The binder covers a surface made mostly of loops, with a few strand residues, on a 2'-5' RNA ligase family protein from Deinococcus. Prolines and aromatic rings offer nonpolar patches there, interspersed with charged side chains.

Target sequence: MLAPSPPFFVGIPPPPELTARVLAWQAKLEHIITVPHVTLLAPAALPQKRWQSVAAAVAERQTAAPVTLGRVGFFGSRVIFLSVDAPALHELHRDLVSELGQAPGDFALENYHPHLTLALEWRSFNVTWEQAIESAQQEFSDLETQPLVFTASQLVLFGKDQAGQPYTERQRFDLKPT

Starting design, a minibinder of 69 residues: NKPGEIEVFRWGDGYVTVRFEGKKLILIIHYKGRPLEFEFKASMFDEIVSTARKMSPPEDLIDYLYLLI

Co-folded model of the target and the binder:
């Protein structure tokens, strides 16, 4: 039986400039979802203190690492995302899974595919989904030819306070400097 | 038709079906637009369906399932 508490997850924030760019684009479409991030460890039914302990322990031993954000992509024609190429995130993901101590899920470890979500069809917009797709391709097309490289230097613990609302940041954890 | 597809629960404005493909479970969300498919191990069926029945609104369930991917 699931607890009534909102689930928690851990992710990587993109650079502030990209965060601002994505948020401005989303605001134009009146599309409100969890702030931009790359998921490292999907939600599990564990208390916040356990998630905090796991994130802190991993952050104390793992180093900041490069991430490349690239093209606009689509999952099942219902999710718009930016592609992620970041071998080091697979190592971070594995360390988080190991520290959490749970068995891998279907999309963990070898099946982990990092990405940065831009838009979700099942959430509200002031435009049609087809218009949102076209707008995303126009807004972010430069990343296909000039991918954005940044250093992932922090983990973020996200939590959900209320049903129907986006996840919000609870805490950040600094990775070791390169 | 949709052979082997079974409805497991329904909201007022949508419903969820499953289809088994060997050791895989295909969970299909029929809510606003085209059906959305999520693949899991068949052994996760009881956990996924039990979780889905308890979540509200449907957008939160789909967010959750998407985060599992």
């Amino acid at each position: 039986m699931l607890a009534p508490s909102p689930p928690f997850f851990v992710g990587i924030p993109p650079p502030p400039e990209l965060t601002a760019r994505v948020l401005a684009w989303q605001a134009k479409l009146e599309h409100i979802i969890t702030v931009p991030h790359v998921t490292l460890l999907a939600p599990a039914a564990l208390p916040q203190k356990r998630w905090q302990s796991v994130a802190a322990a991993v952050a104390e031993r793992q180093t900041a690492a490069p991430v490349t954000l690239g093209r606009v992509g689509f999952f099942g024609s219902r999710v718009i995302f930016l592609s992620v190429d970041a071998p080091a995130l697979h190592e971070l993901h594995r360390d988080l899974v190991s520290e959490l101590g749970q068995a891998p899920g279907d999309f963990a470890l070898e099946n982990y595919h990092p990405h940065l979500t831009l838009a979700l069809e099942w959430r509200s917009f002031n435009v049609t989904w087809e218009q949102a797709i076209e707008s995303a391709q126009q807004e972010f097309s430069d990343l296909e030819t000039q991918p954005l490289v940044f250093t992932a230097s922090q983990l973020v613990l996200f939590g959900k306070d209320q049903a129907g609302q986006p996840y919000t940041e609870r805490q950040r954890f600094d990775l070791k400097p390169t | 038709n949709k052979p082997g597809e079974i409805e497991v629960f329904r909201w007022g404005d949508g419903y969820v079906t499953v289809r088994f493909e060997g050791k895989k479970l295909i969970l299909i969300i029929h809510y606003k637009g085209r059906p959305l498919e999520f693949e899991f191990k068949a052994s996760m069926f009881d956990e996924i369906v039990s979780t889905a029945r308890k979540m509200s609104p449907p957008e939160d369930l789909i967010d959750y399932l998407y985060l599992l991917i």

Each trial mutates the best binder so far, called the parent sequence, and is judged against it. Every structure here, like every gain, loss or lack of change, is estimated by computation rather than measured.

## Trial 1: L36V+P57K

Binder L36, on strand 4, rests against target R78 and W122, while loop residue P57 meets target A163 and G164. What does L36V+P57K do?

Result: The pair is predicted to be harmless but no improvement, and is not kept. The shorter V36 reaches only target R78, and K57 only A163. Binder Y31 and K32 lose their backbone hydrogen bonds to target R78, which suggests some tolerance in this region.

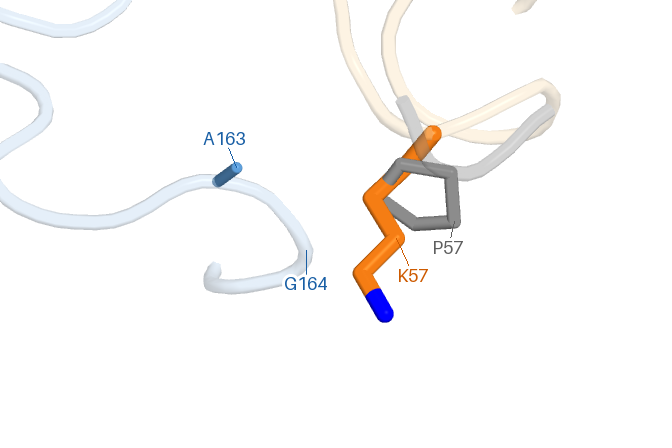
P57K beside target A163 and G164, with the old side chain gray, the new one orange and target residues blue. Dashes in these pictures mark polar contacts in a single prediction; only those that persist from model to model count as bonds in the text.

## Trial 2: L36A+S56L

Binder L36 lies against target R78 and W122, and loop residue S56 only grazes target A163. How does L36A+S56L fare?

Result: This variant is expected to be a weaker binder. No reliable pose emerges, so its contacts are unknown. Alanine may remove too much nonpolar surface, or leucine may crowd the loop.

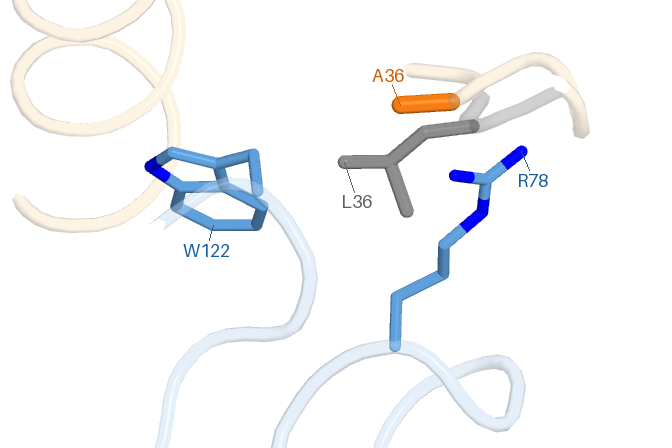
L36A with target R78 and W122.

## Trial 3: L36F+E59R

Binder L36 touches target R78 and W122, while E59, on helix 2, touches target W122 and R123. What follows from L36F+E59R?

Result: The mutations are predicted to be harmful, leaving the binder's placement uncertain. An arginine near target R123 could be repelled, though the bulk of phenylalanine could also be responsible.

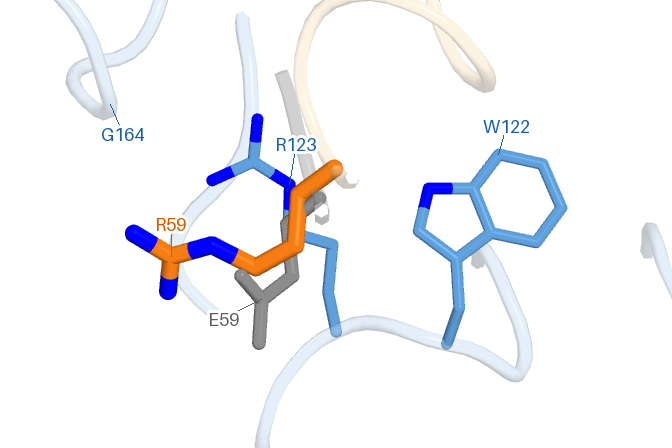
E59R with target W122, R123 and G164.

## Trial 4: L27V+P57N

Binder L27, on strand 3, has no consistent target contact, and P57 sits against target A163 and G164. What is the effect of L27V+P57N?

Result: A much stronger binder is expected, and this becomes the parent sequence. V27 still lacks a steady contact and N57 only brushes the proline's former partners, but the pose shifts. Binder R34 forms a salt bridge with target E121, and binder M44 meets target G105. Backbone hydrogen bonding to target R78 passes from binder Y31, K32 and R34 to E37. The benefit seems indirect, perhaps through altered internal packing or loop shape, and neither mutation can be credited alone.

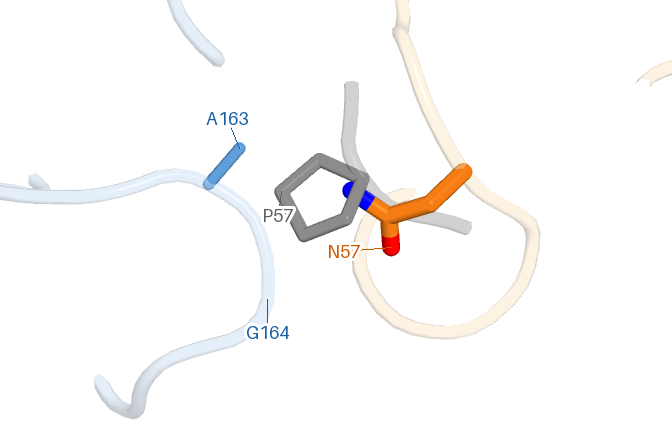
P57N near target A163 and G164, with the old binder laid onto the new pose.

## Trial 5: M44K+I69Y

Binder M44, on helix 1, covers target G105 and D106. The terminal I69 makes only light contact with target F107 and H115. How does M44K+I69Y compare?

Result: It is predicted to be very harmful. Y69 settles against target F107, but K44 hardly reaches G105 and D106, and binder E59 loses target W122. Lysine forms no salt bridge with the nearby aspartate, so methionine's packing may be worth more here than an opposite charge.

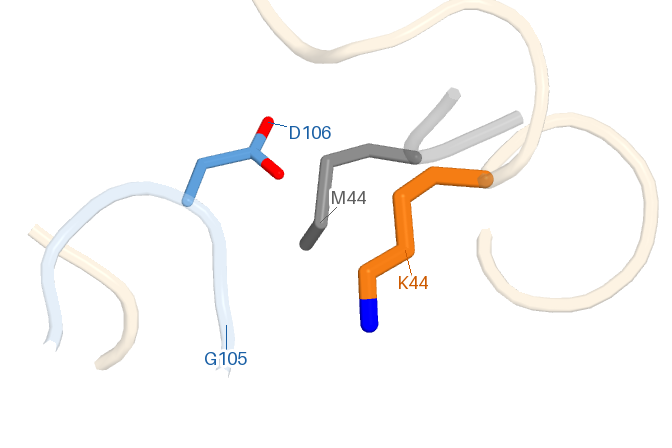
M44K with target G105 and D106.

## Trial 6: K41N+K54S

Binder K41, on strand 4, lies against target D106 and makes a backbone hydrogen bond to it. K54, on helix 1, contacts target P4. What happens with K41N+K54S?

Result: The change is predicted to be harmless, with no clear gain, so the parent sequence stays. N41 adds a hydrogen bond to target D106, while S54 nearly loses target P4 and binder Y64 leaves target P7. Gains and losses may cancel.

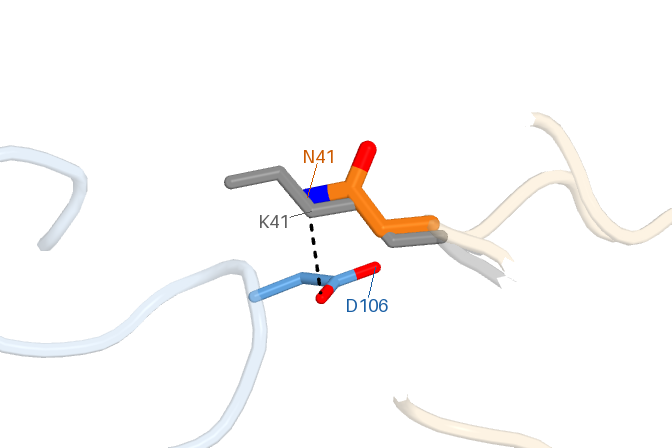
K41N with target D106.

## Trial 7: F40V+E59A+D63Y

Binder F40, on strand 4, rests on target D106 and F107. On helix 2, E59 touches target W122 and pairs with R123, while D63 forms salt bridges with target R123 and K160. What does F40V+E59A+D63Y bring?

Result: The variant is expected to be a far weaker binder and has no dependable pose. Removing two acids that face a basic patch is a plausible cause, as is losing the phenylalanine ring.

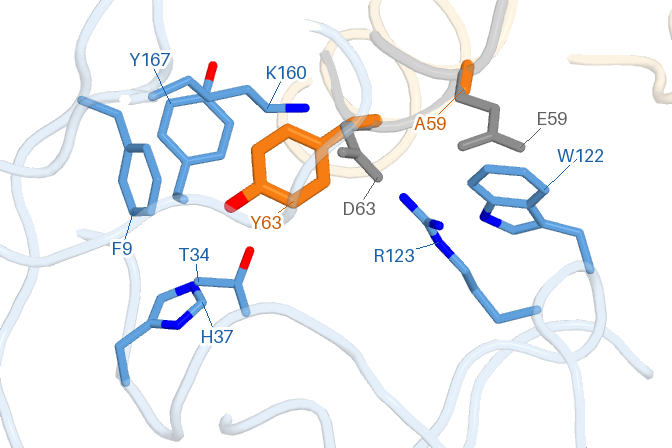
D63Y and E59A, laid onto the earlier design's pose, near target residues including W122, R123 and K160.

## Trial 8: Y31R+F38I+F40Y

Binder Y31, on strand 3, skims target W122. On strand 4, F38 leans on target R78, and F40 on target D106 and F107. How does Y31R+F38I+F40Y perform?

Result: Together these are predicted to be very harmful. In a shifted pose, neither I38 nor Y40 holds a steady contact. R31 pairs with target E121, but binder R34 loses that salt bridge, and R31 also sits near the positive target R78. Lost aromatic packing and repulsion probably both contribute.

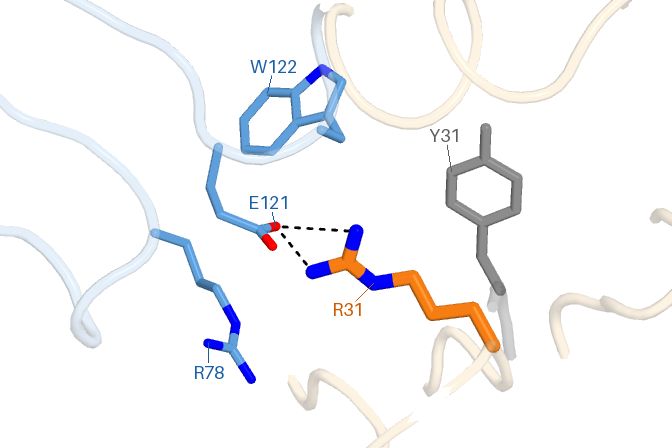
Y31R near target R78, E121 and W122, with the old binder laid onto the new pose.

## Trial 9: K41N+K54S+S56T

Binder K41 holds target D106, K54 touches target P4, and S56 lies just within reach of target A163. What comes of K41N+K54S+S56T?

Result: The combination is predicted to be helpful, and all three mutations join the parent sequence. N41 again adds a hydrogen bond to target D106. This time S54 stays against target P4 and hydrogen bonds to the backbone of S5. Only S56T separates this variant from trial 6, so it makes the difference in this setting. Since T56 itself scarcely contacts target A163, its branched side chain may act by shaping the loop and positioning S54.

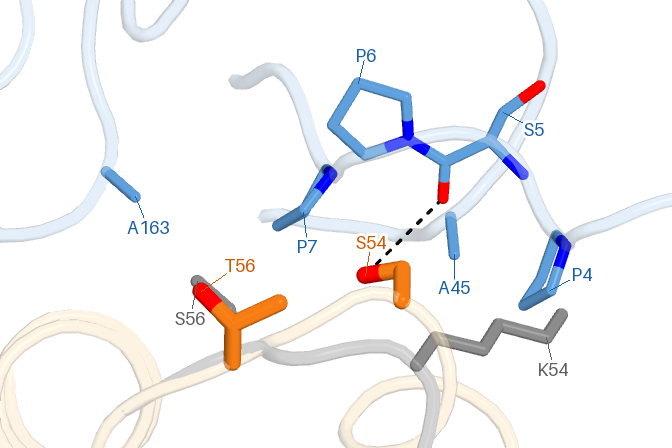
K54S and S56T with target residues including P4, S5 and A163.

## Trial 10: F40L+L67I

Binder F40 contacts target D106 and F107, while L67, on helix 2, nestles among target F9, P43 and Y167. What does F40L+L67I change?

Result: A much weaker binder is expected, and it cannot be placed reliably. Both positions remain hydrophobic, suggesting that shape matters at one or both. Isoleucine also favors helices less than leucine does.

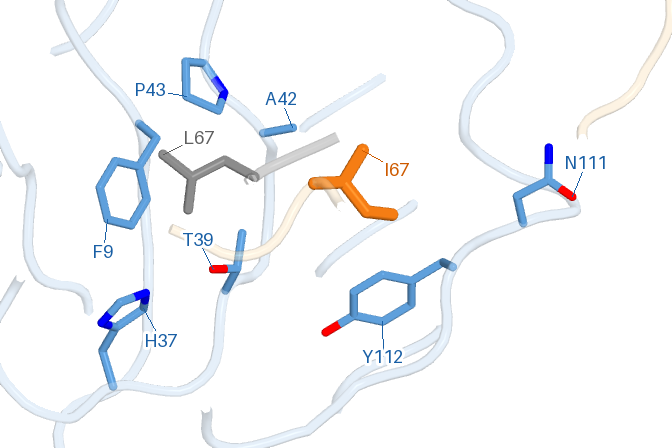
L67I with target residues including F9, H37 and P43.

## Trial 11: F40R+M55F+L67Y

Binder F40 sits on target D106 and F107, loop residue M55 brushes target P7, and L67 meets target F9, P43 and Y167. How does F40R+M55F+L67Y fare?

Result: This set is predicted to be strongly harmful. Y67 keeps leucine's partners and adds target H37, but R40 retains only F107, and F55 has no steady contact. The pose moves, and binder E37 loses its backbone bond to target R78. The larger tyrosine may displace the binder, or arginine may be a poor substitute for a ring.

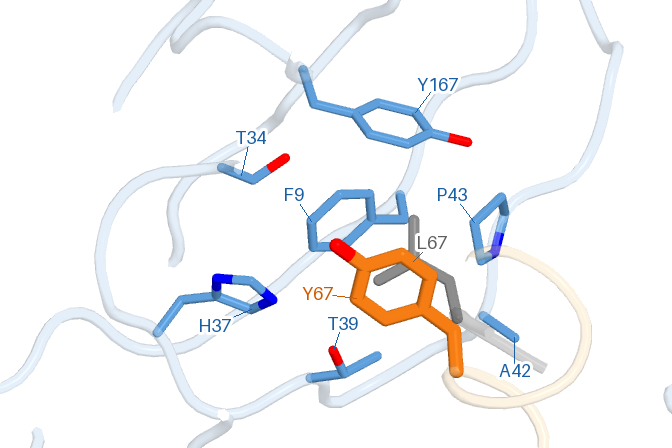
L67Y with target residues including F9, H37, P43 and Y167.

## Trial 12: F40R+S54W+E59L

Binder F40 covers target D106 and F107, S54 engages target P4 and S5, and E59 lies against target W122. What is the effect of F40R+S54W+E59L?

Result: The variant is expected to be a far weaker binder, with no trustworthy pose. Tryptophan is unlikely to reproduce serine's close hydrogen bond, but losing the ring at 40 or the acid at 59 could matter as much.

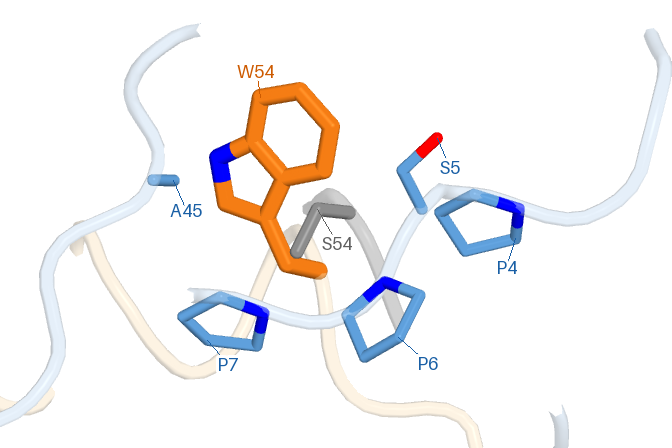
S54W with target P4, S5, P6, P7 and A45.

## Trial 13: D60N+L67W

Binder D60, on helix 2, forms a salt bridge with target K160, touches A163 and hydrogen bonds to the backbone of G164. Binder L67 sits among target F9, P43 and Y167. What happens with D60N+L67W?

Result: The pair is predicted to be very harmful, and the complex is too uncertain to read contacts from. Neutral asparagine cannot keep the salt bridge, and tryptophan may be too large for leucine's site.

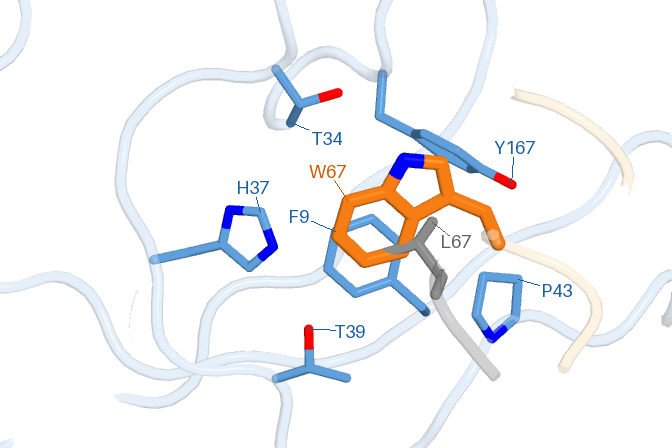
L67W with target residues including F9, P43 and Y167.

## Trial 14: F38A+M44Q+Y66F

Binder F38 touches target R78, and M44 touches target G105 and D106. Y66, on helix 2, hydrogen bonds to target R78 and lies against V79, L120 and W122. How does F38A+M44Q+Y66F compare?

Result: The expectation is a much weaker binder. The pose shifts, and neither A38 nor Q44 keeps a steady contact. F66 retains its nonpolar partners and adds target F75, but has no hydroxyl for R78. Binder E37 also loses target R78, so a loosened hold on that arginine may be part of the cause.

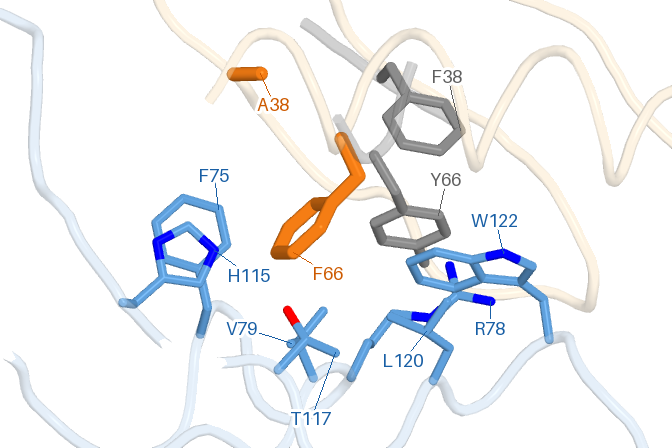
Y66F and F38A with target residues including F75, R78, V79, L120 and W122.

## Trial 15: T51I+N57D+I69Q

Binder T51, on helix 1, contacts target P7 and A45. N57 grazes target A163 and G164, and I69 rests on target F107. What does T51I+N57D+I69Q do?

Result: These mutations are predicted to be harmful. D57 settles against target G164 and Q69 keeps F107, but I51 has no steady contact. Binder E37 and N41 also lose hydrogen bonding to target R78 and D106, respectively. Isoleucine may fit threonine's site poorly, though its effect is not isolated.

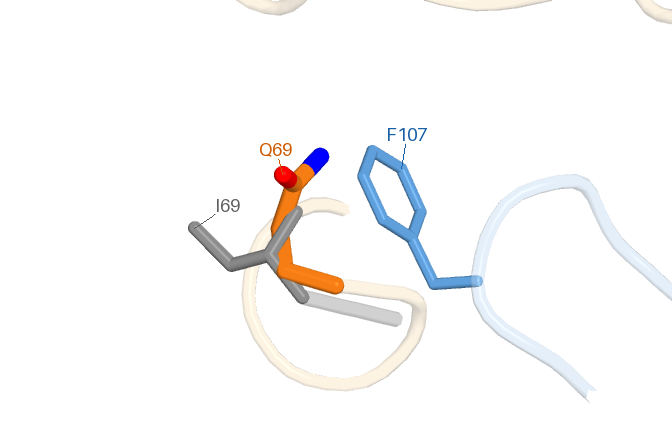
I69Q with target F107.

## What this target wants

The best design comes from trial 9 and carries L27V+K41N+K54S+S56T+P57N. Its interface is modelled with confidence, and it is expected to be a much stronger binder than the starting design.

Final sequence: NKPGEIEVFRWGDGYVTVRFEGKKLIVIIHYKGRPLEFEFNASMFDEIVSTARSMTNPEDLIDYLYLLI

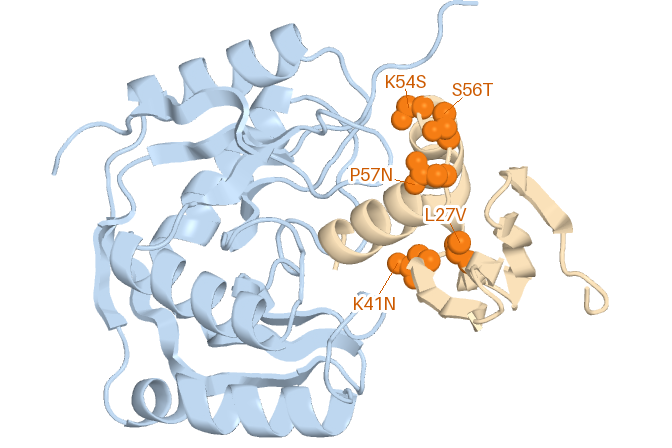
The final complex, with the target pale blue, the binder pale orange and side chains that differ from the start as orange spheres.

The predictions favor an interface carried by binder strand 4 and helix 2. On the strand, they favor phenylalanines at 38 and 40, the first against target R78 and the second against D106 and F107. Binder R34 supplies a positive partner for target E121 and L36 a nonpolar one for W122, while the backbones of E37 and N41 bond to target R78 and D106.

On helix 2, they favor acids at 59, 60 and 63 near target R123 and K160, a tyrosine at 66 that combines packing with a hydrogen bond, and leucine at 67 against target F9, P43 and Y167. Helix 1 adds methionine packing at 44 and a compact threonine at 51. Small polar residues at 41, 54 and 56 are favored together, as is V27 with N57.

The predictions discourage replacing the strand's phenylalanines, removing the helix's acids, making position 44 polar, or enlarging or reshaping L67. Each of these was tried only alongside other mutations, so the warnings are best supported where they recur, especially at binder F40 and L67.